Reshaping an antibody against a bacterial hydrolase

The target is a bacterial hydrolase, or possibly one domain of it. The binding site combines a helical face with a neighboring patch of strand and loop, and the binder is an antibody Fv.

Target sequence: MDRKRVIYIDVDDTLIRTVGTTQIPMPASVDFVRRMHAAGHTLYCWSRGGGDYSRDVATSLGIADCFTGFLPKPDICLDDRGDKLLDYCDVILPSNAANH

Starting antibody: VH: QVELVQSGAEVKKPGESLKISCKGSGYTYIFDIYGWVRQAPGKGLEWMGIIFLNSGVTRYSPSFQGQVTISADKSISTAYLQWSSLKASDTAMYYCARTNFTRYGRVYEYWGQGTLVTVSS VL: DIALTQPASVSGSPGQSITISCTGTSSDVGNGFRASWYQQHPGKAPKLMIYEVSKRPSGVSNRFSGSKSGNTASLTISGLQAEDEADYYCSSGPYSPSGVVFGGGTKLTVL

All structures and binding outcomes here are computed, not measured. Antibody residues carry H: or L: for the heavy or light chain, target residues have no prefix, and numbering is sequential along each chain.

Initially, the antibody's binding loops (CDRs) cover the helix from Asp52 to Leu61 and reach across to Thr21, Gln23 and Pro25. Each variant adds a few swaps to the parent, the best design so far, and is judged against it.

Q: What does H:Val57Leu/H:Phe101Ser/L:Pro97His do?

A: Predicted affinity falls sharply. In the parent, H:Val57 touches Thr59, L:Pro97 meets Asp52, and H:Phe101 in CDR-H3 lies against Tyr53, Asp56 and Val57. The variant cannot be placed reliably, but small, polar serine probably leaves much of that helical surface uncovered.

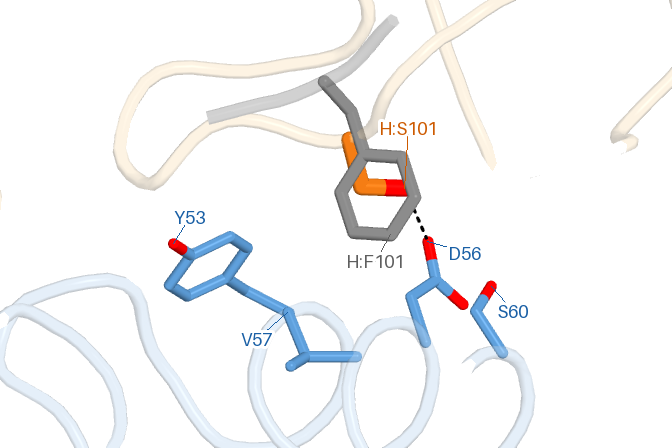
H:Phe101Ser beside Tyr53, Asp56 and Val57, with the old side chain gray, the new one orange and target residues blue. These views use one predicted model apiece and draw its polar contacts as dashes; only those that persist from model to model count as bonds in the text.

Q: How does H:Phe52Ser/H:Thr102Phe/H:Arg103Ser fare?

A: It is predicted to bind far worse, with no dependable pose. The serines replace H:Phe52, the CDR-H2 ring covering Asp56, Thr59 and Ser60, and H:Arg103, which rests on Gly49 and Tyr53. A new ring at H:102, where threonine only grazes the target, apparently cannot compensate.

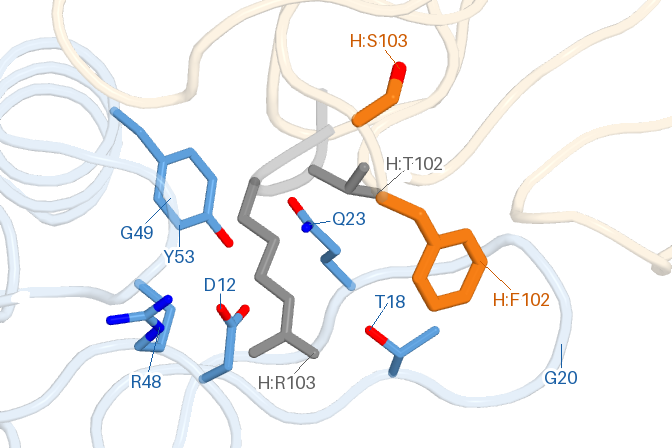
H:Thr102Phe/H:Arg103Ser near Thr18, Gln23, Gly49 and Tyr53.

Q: What about H:Phe31Asn/H:Phe52Val/H:Phe101Tyr/H:Arg103Met?

A: The modelled interface deteriorates badly, leaving the new contacts uncertain. The parent's H:Phe31, in CDR-H1, sits among Ile16, Gln23, Ser60 and Leu61. Polar asparagine seems a poor match for this partly greasy patch, though three helix-facing residues change with it.

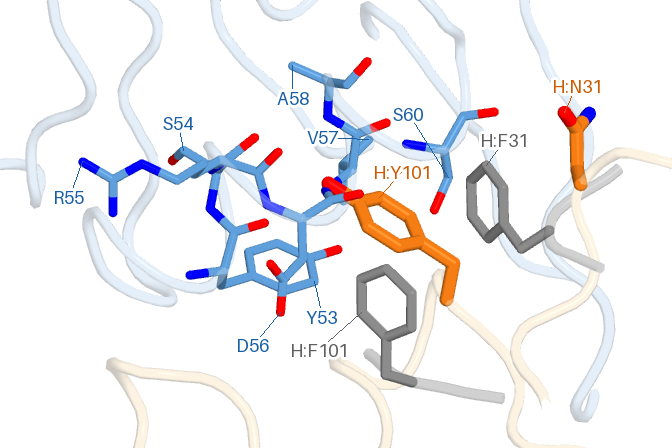
H:Phe101Tyr/H:Phe31Asn overlaid on the parent's pose, with Tyr53, Asp56, Val57 and Ser60.

Q: What follows from H:Ile30Thr/H:Arg59Met/H:Glu109Leu?

A: This set is predicted to weaken binding greatly. Although no trustworthy pose emerges, methionine cannot keep H:Arg59's salt bridge to Asp56, nor leucine H:Glu109's hydrogen bond to Thr21. Threonine also offers less hydrocarbon where H:Ile30 meets Pro25 and Leu61.

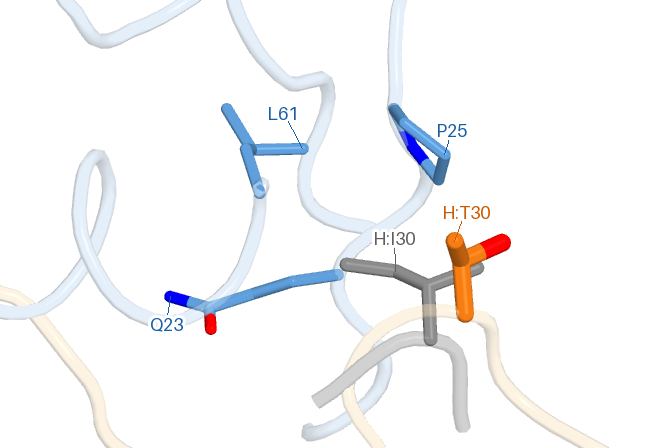
H:Ile30Thr near Gln23, Pro25 and Leu61.

Q: How does the pair H:Arg103Trp/L:Tyr51Phe compare?

A: Predicted affinity drops steeply, and the antibody's placement becomes uncertain. Rigid tryptophan may fit poorly where flexible arginine lies along Gly49 and Tyr53. Meanwhile L:Tyr51, a framework residue touching Thr21, loses its hydroxyl. Either swap could be responsible.

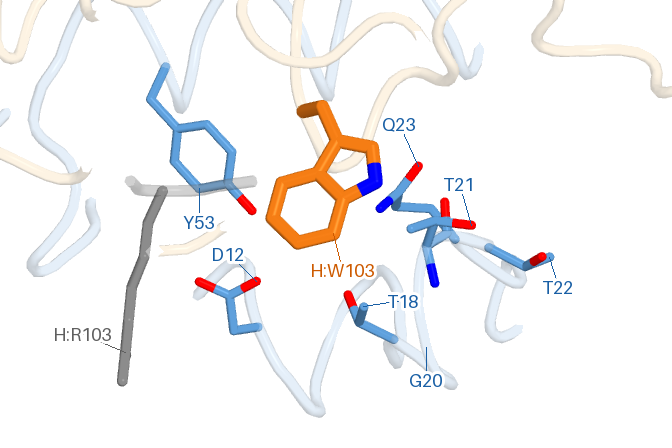
H:Arg103Trp superimposed on the parent's pose, with Thr21, Gln23 and Tyr53.

Q: What happens with H:Asn100Leu/H:Phe101Leu/H:Arg103Pro, all in CDR-H3?

A: The modelled interface improves, and this variant becomes the parent. H:Leu100 gives up asparagine's hydrogen bond to the Thr21 backbone but lies against both Thr21 and Gln23. H:Leu101 preserves phenylalanine's helix contacts and its backbone hydrogen bond to Gln23, so a ring seems unnecessary there. H:Pro103 keeps Tyr53 while releasing Gly49, and may stiffen the loop. Elsewhere, H:Arg59 settles against Asp56. The credit belongs to the set.

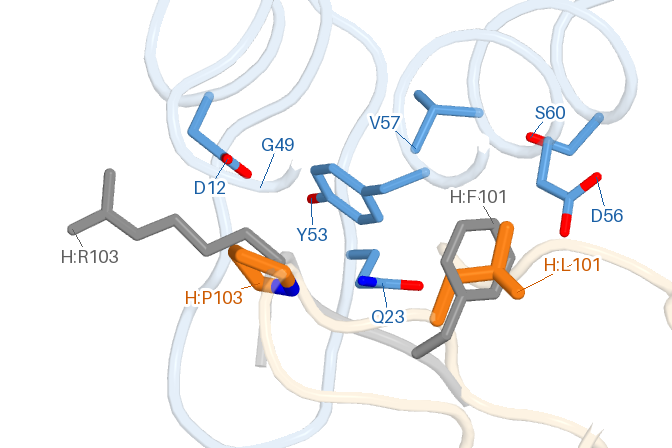
H:Phe101Leu/H:Arg103Pro with Gln23, Gly49, Tyr53, Asp56 and Val57.

Q: What is the effect of H:Phe31Asn/H:Phe52Asn/H:Leu101Gly?

A: The variant is predicted to bind much worse and has no reliable pose. The swaps strip hydrophobic side chains from all three heavy-chain CDRs, probably sacrificing packing from Tyr53 to Leu61. Glycine could still offer Gln23 a backbone hydrogen bond, but has no side chain to cover Val57.

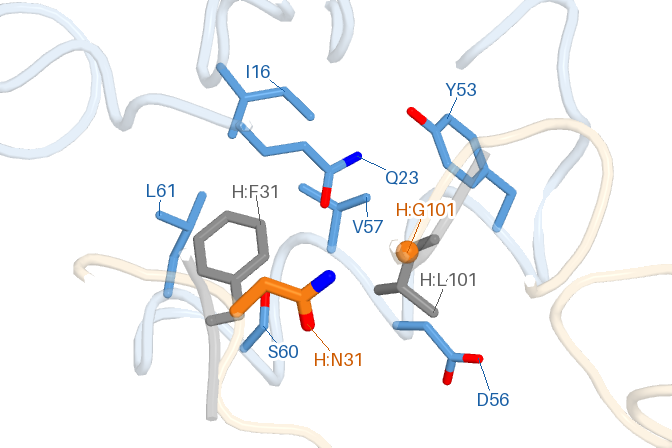
H:Phe31Asn/H:Leu101Gly laid over the parent's pose, with Ile16, Gln23, Val57 and Leu61.

Q: And H:Glu109Gln/L:Tyr95Arg?

A: Predicted affinity falls a long way. In the parent, L:Tyr95 of CDR-L3 spreads over Asp52, Tyr53 and Asp56 and hydrogen-bonds to Asp56. Arginine's charge looks suited to those acids, yet may be no substitute for the ring's fit. The new geometry is unresolved, and neutralizing H:Glu109 beside Thr21 could also matter.

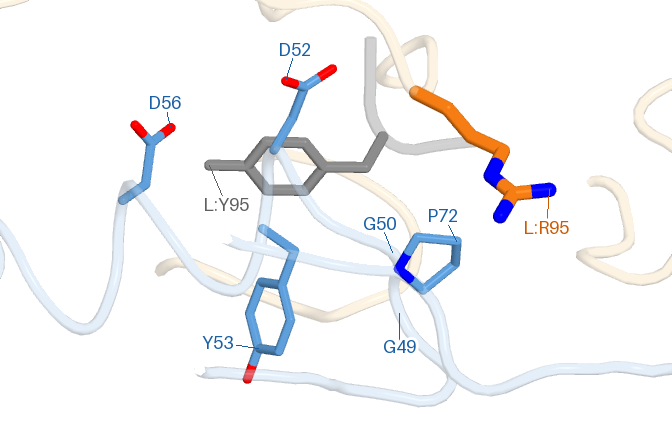
L:Tyr95Arg overlaid on the parent's pose, near Asp52, Tyr53 and Asp56.

Q: Where does H:Leu100Pro/H:Thr102Val lead?

A: The modelled interface deteriorates. Proline loses leucine's hold on Thr21 and Gln23, while H:Val102, like threonine, only brushes Tyr53. The antibody shifts, taking H:Glu109 off Thr21 and bringing H:Arg59 near the like-charged target Arg55. These costs seem to outweigh a new hydrogen bond from H:Ser55 to the Thr59 backbone and contact between H:Pro103 and Gly49.

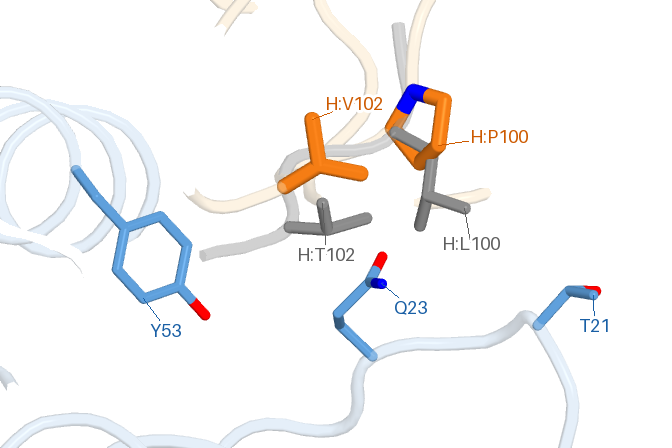
H:Leu100Pro/H:Thr102Val beside Thr21, Gln23 and Tyr53.

Q: What does H:Phe31Met/H:Ile33Val/H:Glu109Asp do?

A: Predicted affinity rises, and all three swaps carry forward. H:Met31 keeps phenylalanine's partners and adds Pro25, perhaps because a flexible chain follows this surface better. H:Val33 stays at the margin near Ser60. The shorter H:Asp109 still touches Thr21 but loses its hydrogen bond, while L:Tyr51 gains one to the Gly20 backbone.

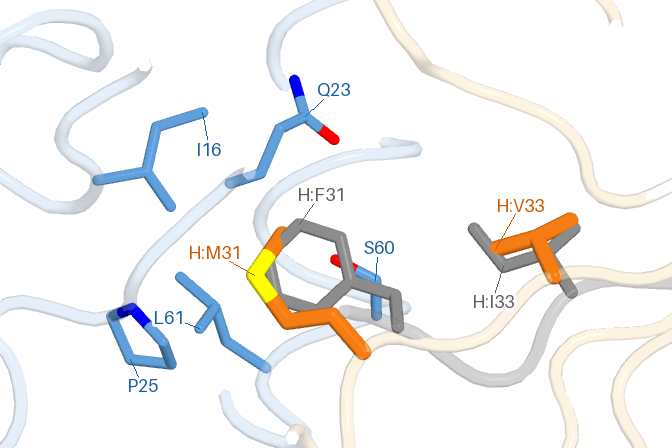
H:Phe31Met/H:Ile33Val with Ile16, Gln23, Pro25, Ser60 and Leu61.

Q: How does H:Ile30Leu/H:Asp109Ala/L:Tyr95His fare?

A: It is predicted to bind far worse. H:Leu30 reaches Thr22 and H:Ala109 still meets Thr21, so suspicion falls on the light chain. The smaller L:His95 merely skims Asp52, losing tyrosine's broad packing and its hydrogen bond to Asp56. L:Pro97 and H:Arg59 also lose packing against the helix.

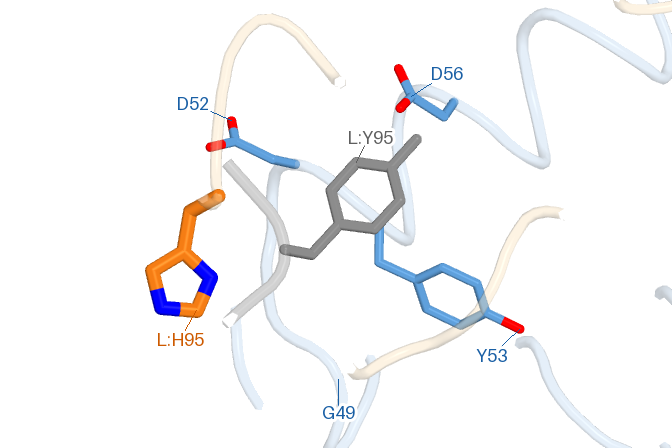
L:Tyr95His near Asp52, Tyr53 and Asp56.

Q: What comes of H:Pro103Ser/H:Asp109Leu?

A: The pair is predicted to weaken binding. The positions keep their respective partners, Tyr53 and Thr21, so local contacts do not explain the decline. Serine may loosen a loop that proline restrains, and elsewhere H:Asn54 loses a hydrogen bond to the Ser60 backbone.

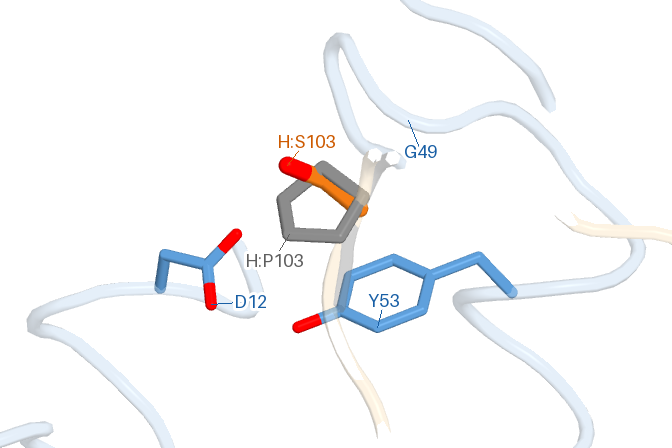
H:Pro103Ser with Asp12, Gly49 and Tyr53.

Q: What about H:Tyr29Ser/H:Asn54Ala/H:Ser55Arg/H:Tyr104His?

A: This variant is predicted to bind better and takes over as parent. Where H:Ser55 only grazes Thr59, the longer H:Arg55 reaches Gly62, resting against it and hydrogen-bonding to its backbone. That plausibly offsets the nearby positive charge of Arg34, along with the loss of H:Tyr29's contact with Pro25, H:Asn54's bond to Ser60 and H:Arg59's packing against Asp56. Neither residue at H:104 engages the target steadily.

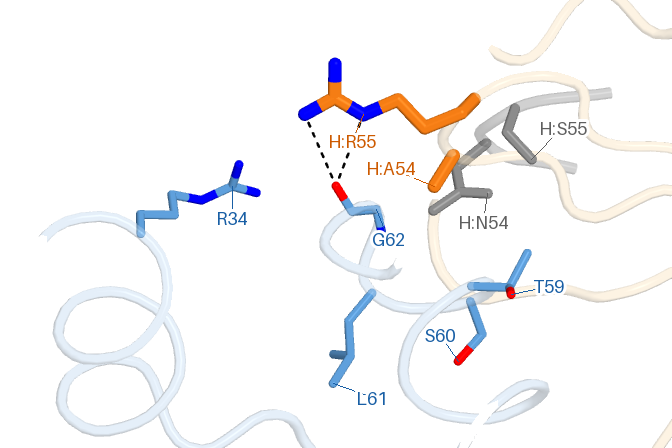
H:Asn54Ala/H:Ser55Arg near Arg34, Thr59, Ser60 and Gly62.

Q: How does H:Leu100Ser/H:Pro103His/L:Pro97Tyr compare?

A: The modelled interface deteriorates severely, and no convincing pose remains. Serine is probably too small to span Thr21 and Gln23 as leucine does. Replacing the compact prolines beside Tyr53 and Asp52 with aromatic rings could also crowd the helix or reshape the antibody's loops.

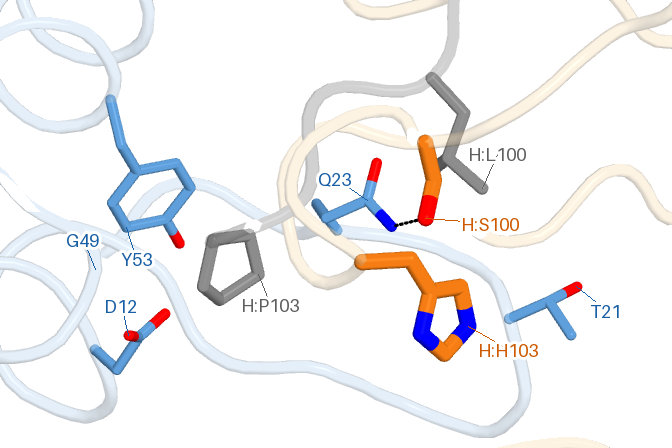
H:Leu100Ser/H:Pro103His with Thr21, Gln23, Gly49 and Tyr53.

Q: What happens with H:Tyr108Leu/L:Pro94Leu, in CDR-H3 and CDR-L3?

A: The swaps are predicted to strengthen binding, and both are kept. Neither position makes lasting contact with the target before or after, and H:Met31 actually loses its packing against Ser60. The contacts leave this gain unexplained, although an indirect effect on loop shape is possible.

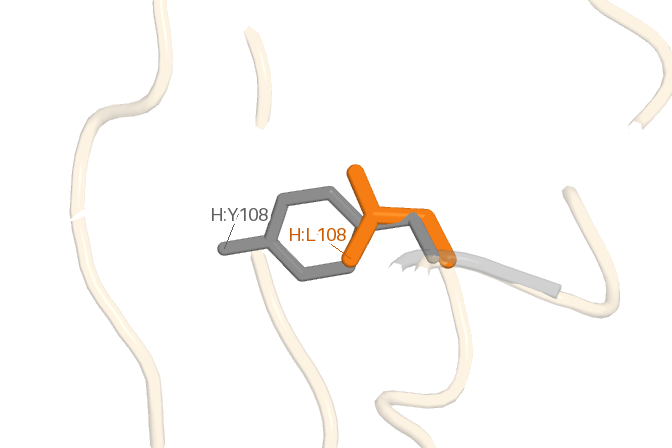
H:Tyr108Leu, with no target residue near enough to draw.

Q: What follows from H:Phe52Asn/H:Arg59Ser/H:Pro103Ala/H:Asp109Gly?

A: Predicted affinity plunges, and the complex cannot be modelled with confidence. Serine cannot reproduce H:Arg59's salt bridge to Asp56 and may be too short for its hydrogen bond to Thr59. Removing H:Phe52's ring likely uncovers those same residues. The other swaps, near Tyr53 and Thr21, may make CDR-H3 floppier.

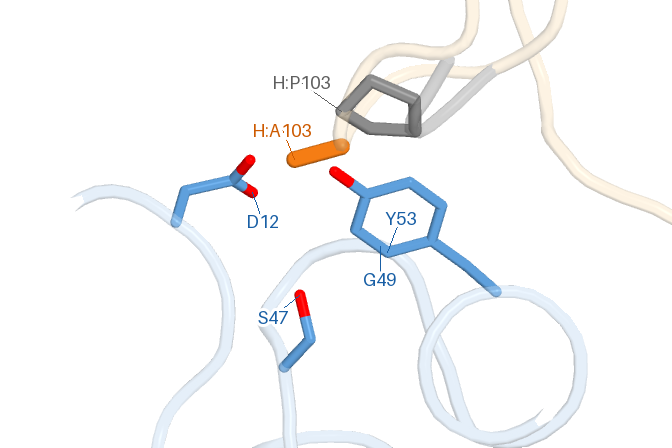
H:Pro103Ala near Ser47, Gly49 and Tyr53.

Q: What is the effect of H:Ile30Thr/H:Ala54Asn/H:Arg59Asp/H:Leu101Phe?

A: The variant is predicted to bind much worse. Charge reversal is the likeliest cause, since H:Asp59 loses arginine's links to Thr59 and the negatively charged Asp56. H:Phe101 also trades contact with Val57 for Tyr53, while H:Thr30 remains peripheral. New hydrogen bonds from H:Asn54 to the Thr59 and Ser60 backbones do not rescue the set.

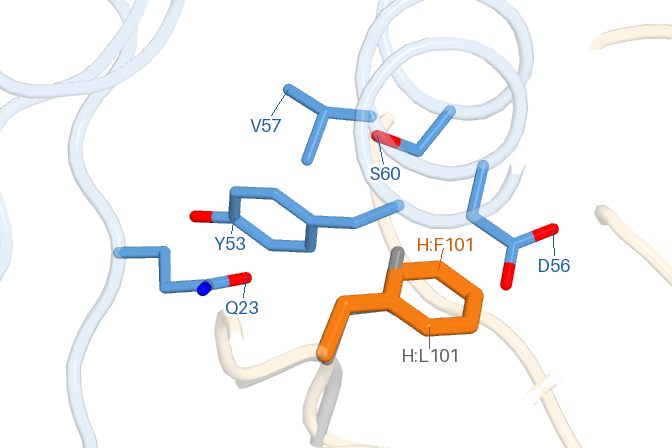
H:Leu101Phe with Gln23, Tyr53, Asp56 and Val57.

Q: How does H:Ala54Ser/H:Leu100His/H:Pro103Val fare?

A: Predicted affinity falls sharply, which the contacts do not explain. H:Ser54 hydrogen-bonds to the backbone at Thr59, Ser60 and Gly62. H:His100 bonds to the Thr21 backbone and reaches Thr22, H:Val103 adds Gly49, and H:Met31 packs more widely. Perhaps pulling polar groups out of water and losing proline's rigidity cost more than these contacts return.

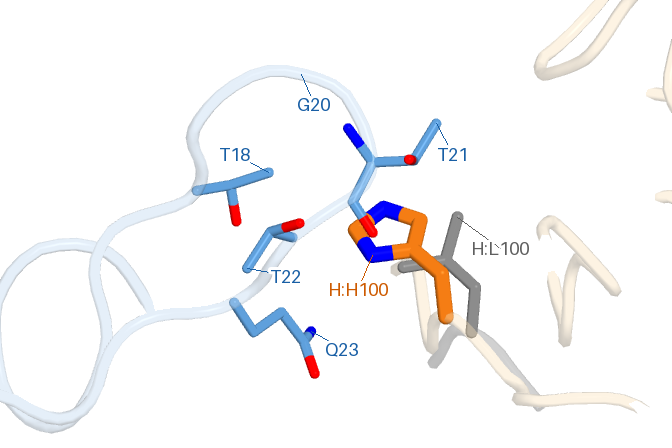
H:Leu100His beside Thr21, Thr22 and Gln23.

The best design overall is the parent formed by adding H:Tyr108Leu/L:Pro94Leu. It also inherits H:Asn100Leu/H:Phe101Leu/H:Arg103Pro, H:Phe31Met/H:Ile33Val/H:Glu109Asp and H:Tyr29Ser/H:Asn54Ala/H:Ser55Arg/H:Tyr104His. It is predicted to bind far better than the starting antibody, with a confidently modelled interface.

Final antibody: VH: QVELVQSGAEVKKPGESLKISCKGSGYTSIMDVYGWVRQAPGKGLEWMGIIFLARGVTRYSPSFQGQVTISADKSISTAYLQWSSLKASDTAMYYCARTLLTPHGRVLDYWGQGTLVTVSS VL: DIALTQPASVSGSPGQSITISCTGTSSDVGNGFRASWYQQHPGKAPKLMIYEVSKRPSGVSNRFSGSKSGNTASLTISGLQAEDEADYYCSSGLYSPSGVVFGGGTKLTVL

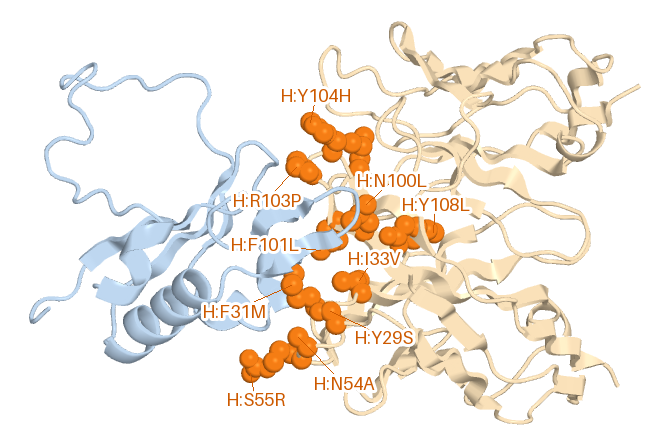
The final complex, with the target pale blue, the antibody pale orange and side chains that differ from the start as orange spheres.

Because the swaps come in groups, the preferences of individual positions are inferences. Along the helix, the predictions favor hydrophobic cover: an aromatic H:Phe52 over Asp56, Thr59 and Ser60, H:Val57 beside Thr59, H:Leu101 against Asp56 and Val57, and a compact, rigid H:Pro103 on Tyr53. They also favor positive charge around Asp56, supplied by salt bridges from H:Arg59 and the never-varied H:Arg106, with the broad ring of L:Tyr95 alongside.

Toward the edges, the predictions favor a flexible nonpolar H:Met31 between Pro25 and Leu61, an aliphatic H:Leu100 across Thr21 and Gln23, and a long hydrogen-bond donor, H:Arg55, reaching Gly62. L:Tyr51 remains against Thr21.

They disfavor sets that put small or polar residues at H:31, H:52 or H:101, remove H:Arg59's positive charge, or replace L:Tyr95, H:Leu100 or H:Pro103. Extra hydrogen bonds alone are a poor guide on this target: several variants gain them and are still predicted to bind worse.